# Shaping a minibinder around a methionine-rich surface

A methionine on a loop of the target lay against the first helix of the starting binder, in a stretch of hydrophobic surface bordered by charged side chains. The target was nucleoid-associated protein FFWV33_13165 from Flavobacterium, possibly just one domain of it, and the binder was a 78-residue minibinder.

Target sequence: MDLMGMMGKLKETQNKIEETKKRLDTVLVDEQSTDGLFKVTMTANRKVTAVTIADELLEDKEQLEDYIIMVLNKAIEKATKVNEAELDAVAKMDMPMIPGMDNLFK

Starting binder: NSESRYLAIYRRRLIALLYLIYREMPPEFRSPDFNAAFDSALSLLNSPDFDSEKIDETFEIQDEMLEMIEEERRRRAQ

The two are predicted to dock like this:
Amino acid sequence: MDLMGMMGKLKETQNKIEETKKRLDTVLVDEQSTDGLFKVTMTANRKVTAVTIADELLEDKEQLEDYIIMVLNKAIEKATKVNEAELDAVAKMDMPMIPGMDNLFK
Amino acid sequence: NSESRYLAIYRRRLIALLYLIYREMPPEFRSPDFNAAFDSALSLLNSPDFDSEKIDETFEIQDEMLEMIEEERRRRAQ
Repeated sequence: MDLMGMMGKLKETQNKIEETKKRLDTVLVDEQSTDGLFKVTMTANRKVTAVTIADELLEDKEQLEDYIIMVLNKAIEKATKVNEAELDAVAKMDMPMIPGMDNLFK
Repeated sequence: NSESRYLAIYRRRLIALLYLIYREMPPEFRSPDFNAAFDSALSLLNSPDFDSEKIDETFEIQDEMLEMIEEERRRRAQ
């Protein structure tokens, strides 16, 4: 087995992962409350880019706080699933198995 | 709370590669510099703050180890 060849493939895959991390800054996810009164947009790197609050929610501070918590957590979960799926796909699809690896960890 | 899944894949793969490189140098030719490089790479790979920078540092060390192996092979062929 050519060790330099295996290392070259790992380096190539690492470059693709770094490119994917940058691309994920442009991938958006949206979430909202069931009634649509609170909406959030964030990147797949979990950077919030927009929040929309219906005027009715401004009347009850405690209710607004509950809406924020609920919708932000949903959005974070959705963005995390997208992020992990994209990075896992690159790592699994392009990274070669290293022959004899199981014997090294006996 | 847990490291990213791709970092876990890399840690495992780079540790396996490190041991393959180490075993490629016959024990009687493993200089102090070669053994220090092995220890440094293993320390990076076992670091609790393992990240993409440490992946790149590990690549550099493994490149150096491969160069040492090639140099030793040339010396023995002469």

All structures and outcomes here were computed from models of the interface, and none was measured. Each mutant was compared with the baseline, the best design up to that point. Substitutions always refer to the binder.

## The methionine loop and the target's first helix

Our model estimated that Arg13Trp + Phe59Tyr greatly diminished binding. Binder Arg13 had lain along target Met95, Ile98 and Met101 and hydrogen-bonded to the backbone of Pro96, while binder Phe59 had covered target Met7, Leu10 and Lys11. The mutant could not be placed reliably, so its new contacts were unknown. A rigid indole may have been too bulky beside the loop, but the two changes could not be separated.

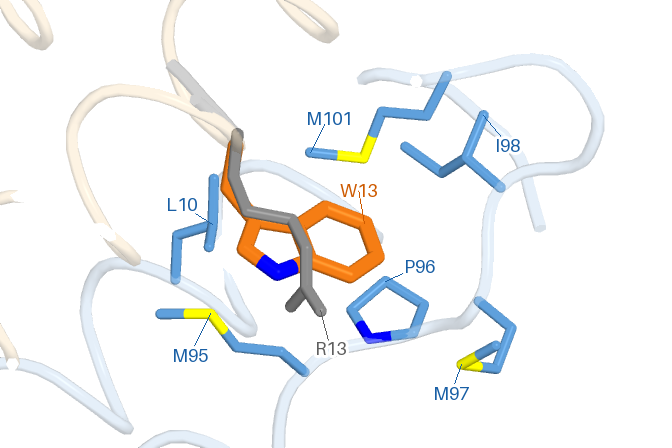
Arg13Trp near target Met95, Pro96, Ile98 and Met101, with the old side chain in gray, the new one in orange and target residues in blue. The close-ups each come from a single predicted structure, whose polar contacts are dashed; the text follows the consensus of the predictions, so the two can differ.

For Arg12Pro + Gln62Thr, the predicted call was much weaker binding. Binder Arg12 had touched target Met101 and formed a salt bridge with Asp102, and binder Gln62 had met target Met7. Again no dependable complex emerged. Proline lacks the backbone NH that a helix needs, so it plausibly disturbed the binder's main contact helix.

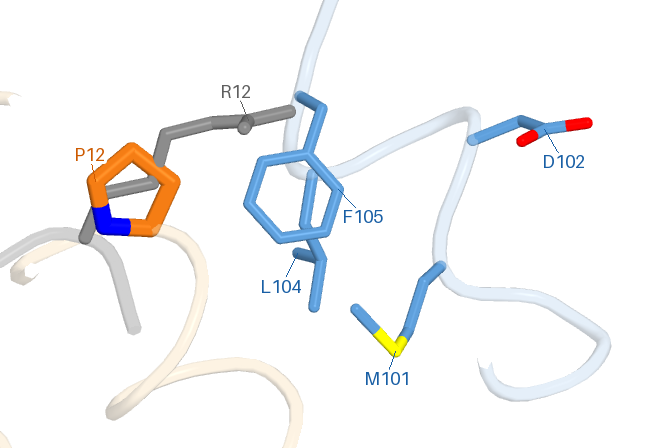
Arg12Pro near target Met101, Asp102, Leu104 and Phe105.

Introducing Arg5Asp + Leu17Glu + Glu24Ser + Phe59Tyr sharply decreased predicted affinity. The original binder residues had supplied, respectively, a salt bridge to target Asp88 and contacts with Met6 and Met7, with Leu3, and with the patch around Leu10. The mutant's placement was uncertain. One likely cost was Glu17, which put a charge where leucine had rested against methionines.

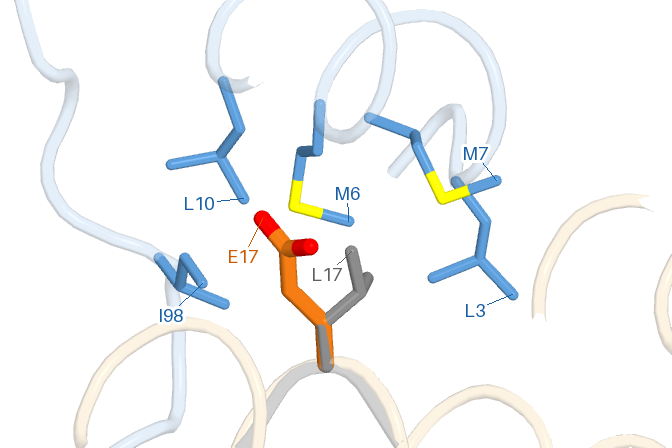
Leu17Glu, with the mutant laid onto the earlier design's pose, near target Leu3, Met6, Met7, Leu10 and Ile98.

## The charged rim and the hydrophobic center

Arg5Glu + Ser52Asp was predicted to improve binding, and became the baseline. Binder position 5 exchanged its salt bridge with target Asp88 for one with Lys92, although Glu5 remained near the like charge of Asp88. Binder Ser52 had only grazed the target, whereas Asp52 hydrogen-bonded to target Gln14 and paired with Lys21. Both acids thus found lysines, a reasonable explanation for the gain, though neither was tested alone.

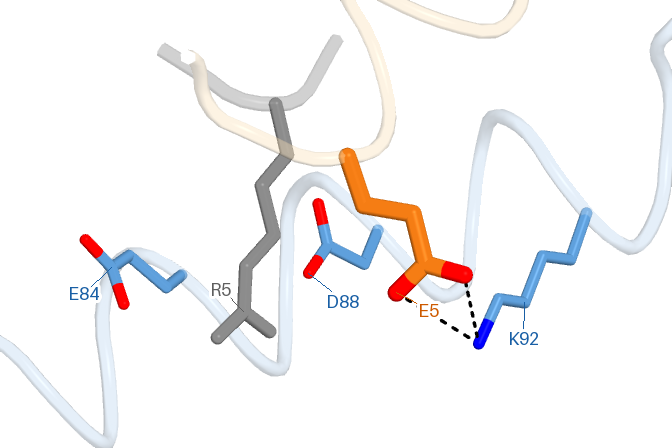
Arg5Glu near target Glu84, Asp88 and Lys92.

The model estimated that Arg12Glu + Arg13Gln + Leu17Trp + Leu20Ala severely diminished binding. Binder Glu12 lost the arginine's contact with target Phe105, while Gln13 kept the hydrogen bond to target Pro96 but left Leu10 and Ile98. Binder Trp17 spread across target Leu3, Met6, Leu10 and Ile98. Binder Ala20, however, hardly reached target Leu3, where leucine had also covered Met6 and Pro99. The larger ring apparently did not make up for the losses around it.

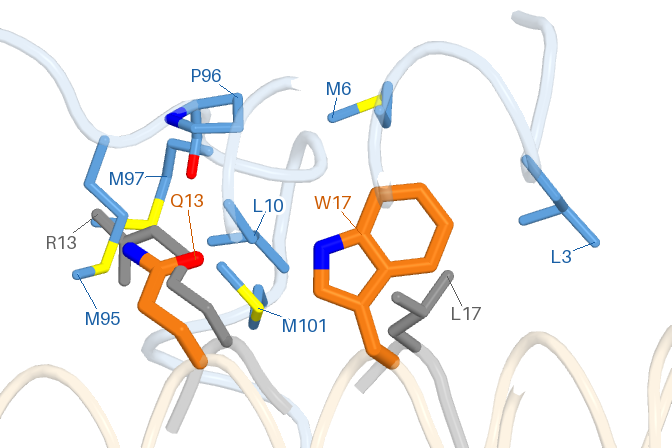
Arg13Gln and Leu17Trp near target Leu3, Met6, Leu10, Met95, Pro96 and Met101.

With Arg13Ala + Glu24Ala + Phe29Pro + Asp56Asn, the prediction was enhanced binding, and all four were carried forward. Binder Ala13 touched just target Met101, giving up the arginine's wider contacts and its hydrogen bond. Binder Ala24 drew back from target Leu3, Asn56 only brushed target Gln14 and Glu18, and binder loop position 29 made no lasting contact before or after. These contacts did not explain the gain. Possibly a small, helix-favoring alanine suited the hydrophobic loop better than a charged arginine.

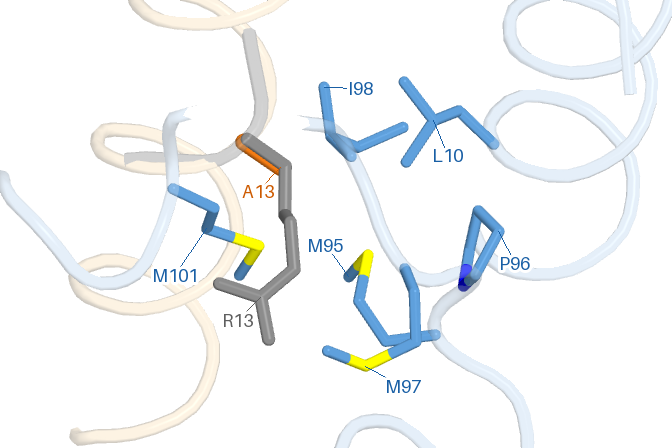
Arg13Ala near target Leu10, Met95, Pro96, Ile98 and Met101.

Introducing Leu20Tyr + Phe59Leu decreased predicted affinity. Binder Tyr20 kept target Leu3 and Met6 but lost Pro99. Binder Leu59 kept target Met7, Leu10 and Lys11 but no longer reached Gln14. Each replacement covered less of the target than its predecessor, and either could have contributed.

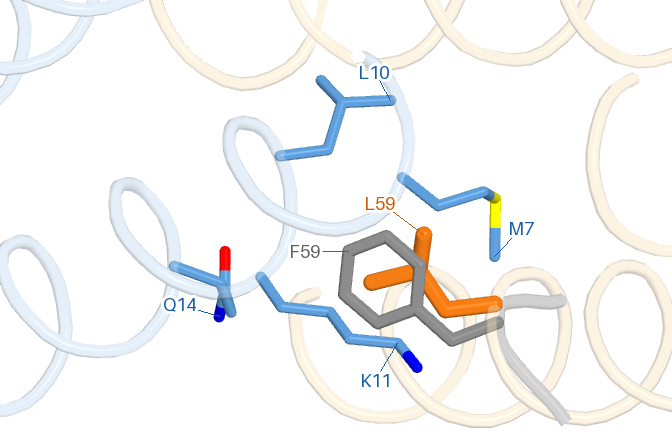
Phe59Leu near target Met7, Leu10, Lys11 and Gln14.

Arg12Phe + Leu14Val + Ile15Ala + Leu17Trp was expected to weaken binding greatly. In the baseline, binder Arg12 and Ile15 had touched target Leu104, Leu14 had skimmed target Leu10, and Leu17 had met target Met6 and Met7. No trustworthy arrangement was found for the mutant. Enlarging two side chains while trimming two others may have spoiled the shape of the helix face.

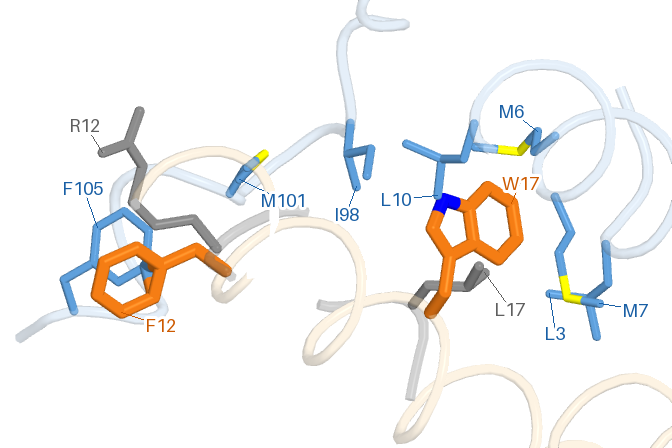
Leu17Trp and Arg12Phe near target Leu3, Met6, Met7, Leu10, Met101 and Phe105.

Our model estimated that Glu5Arg + Tyr10Trp + Ile15Tyr + Leu20Ala greatly diminished binding. Restoring binder Arg5 removed the salt bridge to target Lys92 without recovering the one to Asp88. Binder Trp10 touched the same residues as tyrosine but lacked its hydrogen bonds to the backbone of target Leu10 and Gln14. Binder position 15 shifted from target Leu104 to Phe105, and Ala20 again left Met6 and Pro99. With several losses together, no single cause stood out.

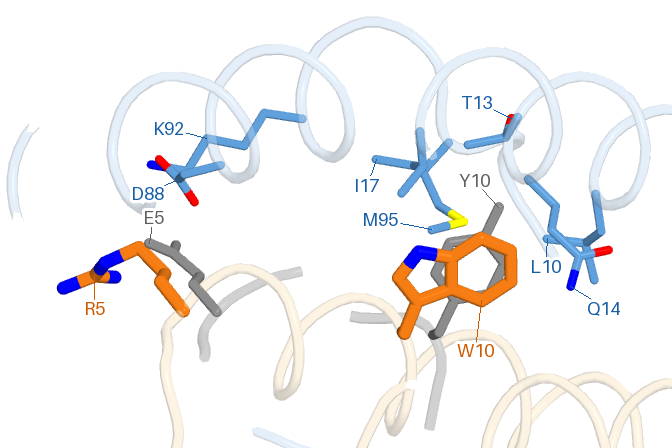
Tyr10Trp and Glu5Arg near target Leu10, Thr13, Gln14, Ile17, Asp88, Lys92 and Met95.

## The Ile17 and Leu87 patch and the surface around Met7

For Tyr6Glu + Leu17Phe + Leu20Ser + Leu66Tyr, the predicted call was a large drop in binding. Binder Glu6 stayed against target Ile17 and Leu87 and added Ala91, but lost the hydrogen bonds to Lys21 and Asp88. Binder Phe17 added target Leu3 and Leu10, Ser20 scarcely reached the surface leucine had covered, and Tyr66 retained target Leu3 and Met4. Placing a charge and a small polar group against hydrophobic patches was probably costly.

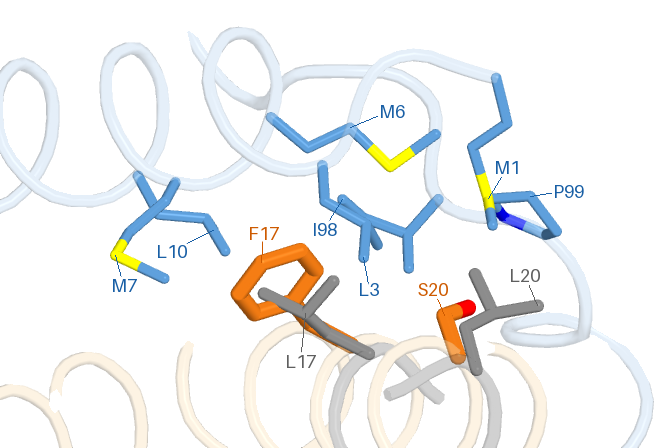
Leu17Phe and Leu20Ser near target Leu3, Met6, Met7, Leu10, Ile98 and Pro99.

Introducing Tyr6Phe + Leu17Phe + Leu20Phe + Ile55Val greatly decreased modelled affinity. Binder Phe6 lost the hydrogen bond to target Lys21, and Val55 largely withdrew from target Gln14. Binder Phe20 kept leucine's partners, while Phe17 gained target Leu3, Leu10 and Ile98. Wider contact evidently did not ensure a better fit, and two rings a helical turn apart may have crowded this surface.

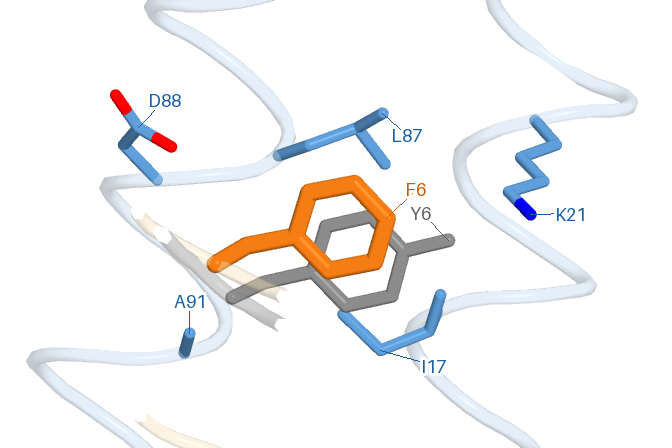
Tyr6Phe near target Ile17, Lys21, Leu87, Asp88 and Ala91.

Tyr6Leu + Ile21Phe was predicted to have little effect on binding, and the baseline stayed. Binder Leu6 held target Ile17 and Leu87 and added Ala91, but lost both of tyrosine's hydrogen bonds. Binder Phe21 reached target Met7 as well as Leu3. Elsewhere, binder Glu3 paired with target Lys21 as Glu5 let go of Lys92. Gains and losses seemed to balance, suggesting that position 6 did not strictly need a ring.

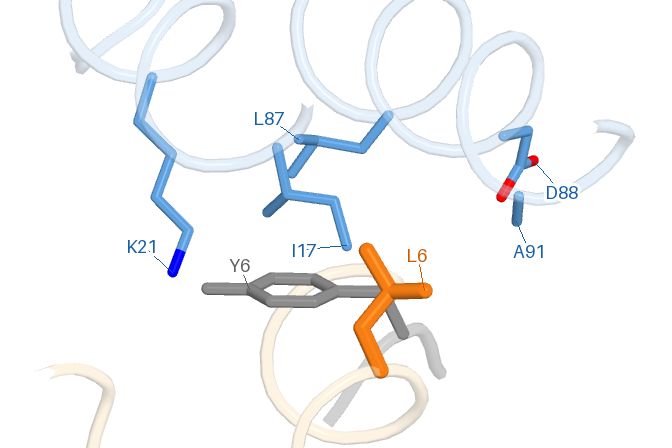
Tyr6Leu near target Ile17, Lys21, Leu87, Asp88 and Ala91.

The model estimated that Glu5Phe + Tyr6Glu + Arg12Glu + Ala13Leu severely diminished binding. The replaced binder residues had engaged, respectively, target Lys92, the Ile17 and Leu87 patch, Leu104, and Met101. The mutant's position on the target could not be established. Phenylalanine could not form the salt bridge to Lys92, and the new acids may have sat poorly near hydrophobic surface and, for Glu12, near target Asp102.

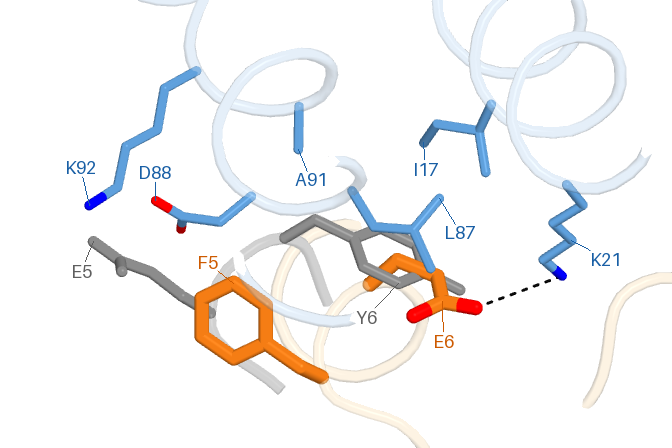
Tyr6Glu and Glu5Phe near target Ile17, Lys21, Leu87, Asp88, Ala91 and Lys92.

With Phe59Val + Leu66Val, the prediction was reduced binding. Binder Val59 retained only target Lys11, losing Met7, Leu10 and Gln14. Binder Val66 made only glancing contact where leucine had rested on target Leu3 and Met4. Valine is short and favors helices less than leucine does, so the pair probably loosened the fit of the binder's third helix.

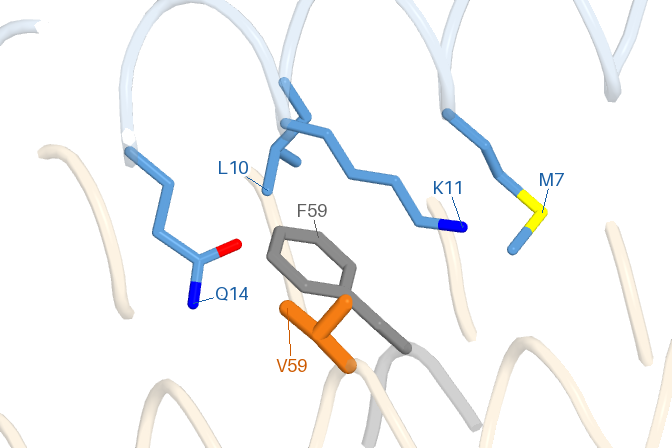
Phe59Val near target Met7, Leu10, Lys11 and Gln14.

Introducing Tyr6His + Tyr10Met increased predicted affinity, and this mutant became the baseline. Binder His6 kept target Ile17, Leu87 and the backbone hydrogen bond to Asp88, but lost the bond to Lys21. Binder Met10 gave up tyrosine's hydrogen bonds and settled against target Ile17 and Met95. Elsewhere, binder Ala13 reached target Leu10 and Asn56 bonded to Glu18. A flexible methionine may have fitted this hydrophobic spot better than a ring, though its share of the gain was not isolated.

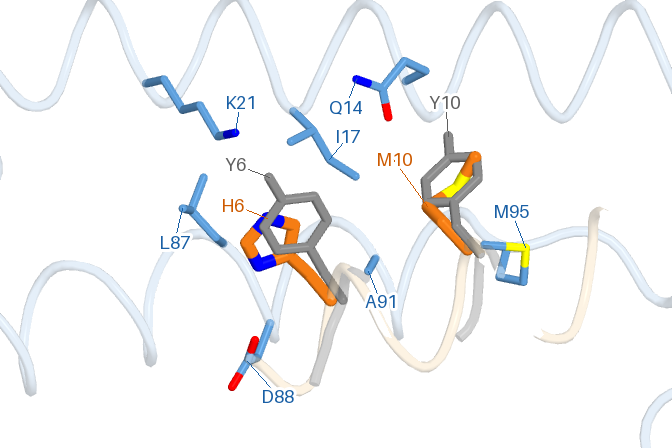
Tyr10Met and Tyr6His near target Gln14, Ile17, Lys21, Leu87, Asp88, Ala91 and Met95.

## The edges of the interface

Phe59Leu + Asp63Glu was expected to leave binding about the same, and was not kept. Binder Leu59 touched only target Lys11, losing Met7, Leu10 and Gln14. The longer binder Glu63 preserved the salt bridge to Lys11 and reached Met7, as did binder Leu66. These neighbors may have compensated for the missing ring, which would fit the poorer result when Leu59 came with Tyr20.

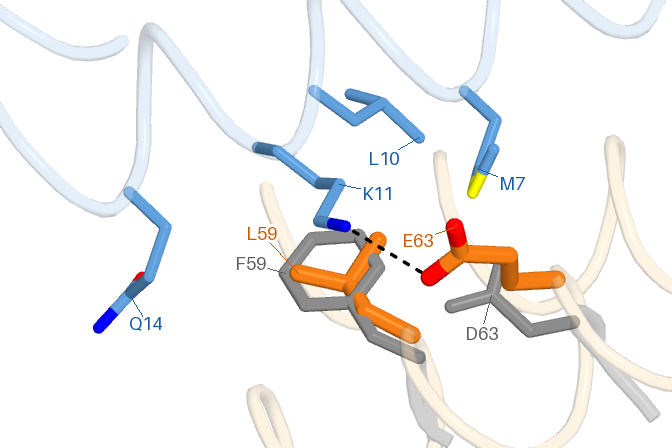
Phe59Leu and Asp63Glu near target Met7, Leu10, Lys11 and Gln14.

Our model estimated that Glu5Gln + Leu66Ile made no appreciable change to binding, so the baseline stood. Binder Gln5 replaced the salt bridge to target Lys92 with a hydrogen bond and removed the like charge beside Asp88, perhaps an even trade. Binder position 66 exchanged target Leu3 for Met4, one hydrophobic partner for another.

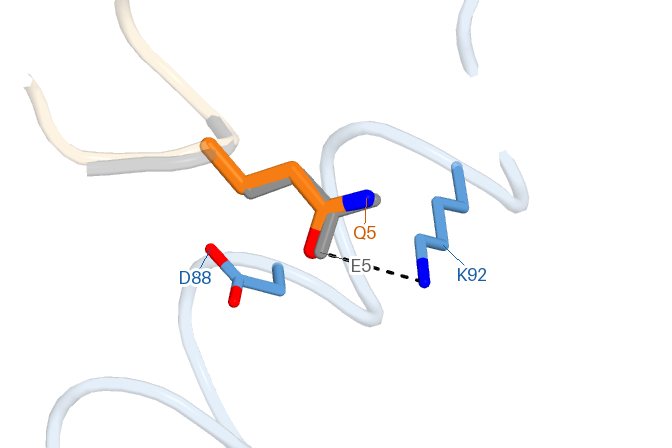
Glu5Gln near target Asp88 and Lys92.

For Arg12Thr + Ile15Val, the predicted call was essentially unchanged binding, and neither was adopted. In this baseline, binder Arg12 had a hydrogen bond to the backbone of target Met101 and a salt bridge with Asp102. Thr12 lost both but kept Met101 and Phe105 and added Leu104, which binder Val15 also touched as isoleucine had. The salt bridge therefore appeared dispensable when hydrophobic contact was maintained.

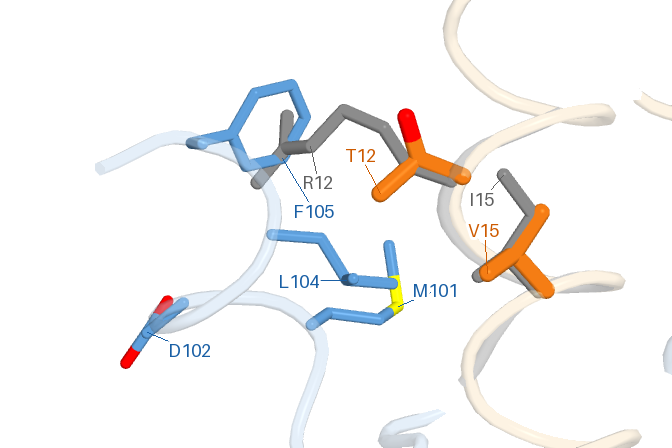
Arg12Thr and Ile15Val near target Met101, Asp102, Leu104 and Phe105.

## The whole interface

The best design carried Arg5Glu + Tyr6His + Tyr10Met + Arg13Ala + Glu24Ala + Phe29Pro + Ser52Asp + Asp56Asn. It was predicted to bind far better than the start, with a confidently modelled interface.

Final binder: NSESEHLAIMRRALIALLYLIYRAMPPEPRSPDFNAAFDSALSLLNSPDFDDEKINETFEIQDEMLEMIEEERRRRAQ

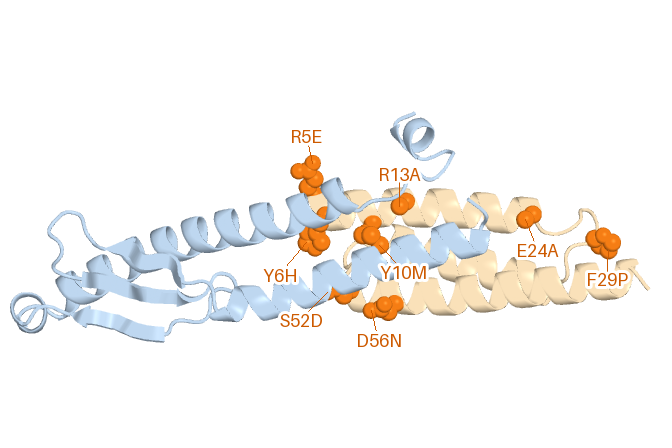
The whole final complex, with the target in pale blue, the binder in pale orange and side chains that differ from the start as orange spheres.

The predictions favored a first helix with modest hydrophobic side chains at its center. Binder Ile9, Met10, Ala13 and Ala16 lined the target surface formed by Met95, Ile98 and Met101, while Leu17 and Leu20 covered Leu3, Met6, Met7 and Pro99. Every mutant that replaced either leucine fared worse, though always alongside other changes. Histidine at binder position 6 suited the target's Ile17 and Leu87 patch, and leucine was tolerated there. On the third helix, binder Phe59 gave broad cover from target Met7 to Gln14, and position 66 accepted leucine or isoleucine.

At the rim, the predictions favored partners for the target's lysines: binder Glu5 or Gln5 for Lys92, Asp52 for Lys21, and an acid at position 63 for Lys11. They disfavored mutants with proline in the contact helix, acids at binder positions 6, 12 or 17, a large side chain in place of Ala13, aromatic rings at 17 or 20, a very small residue at 20, or valines at both 59 and 66. Because substitutions always came in groups, these preferences were firmer for the combinations than for any single residue.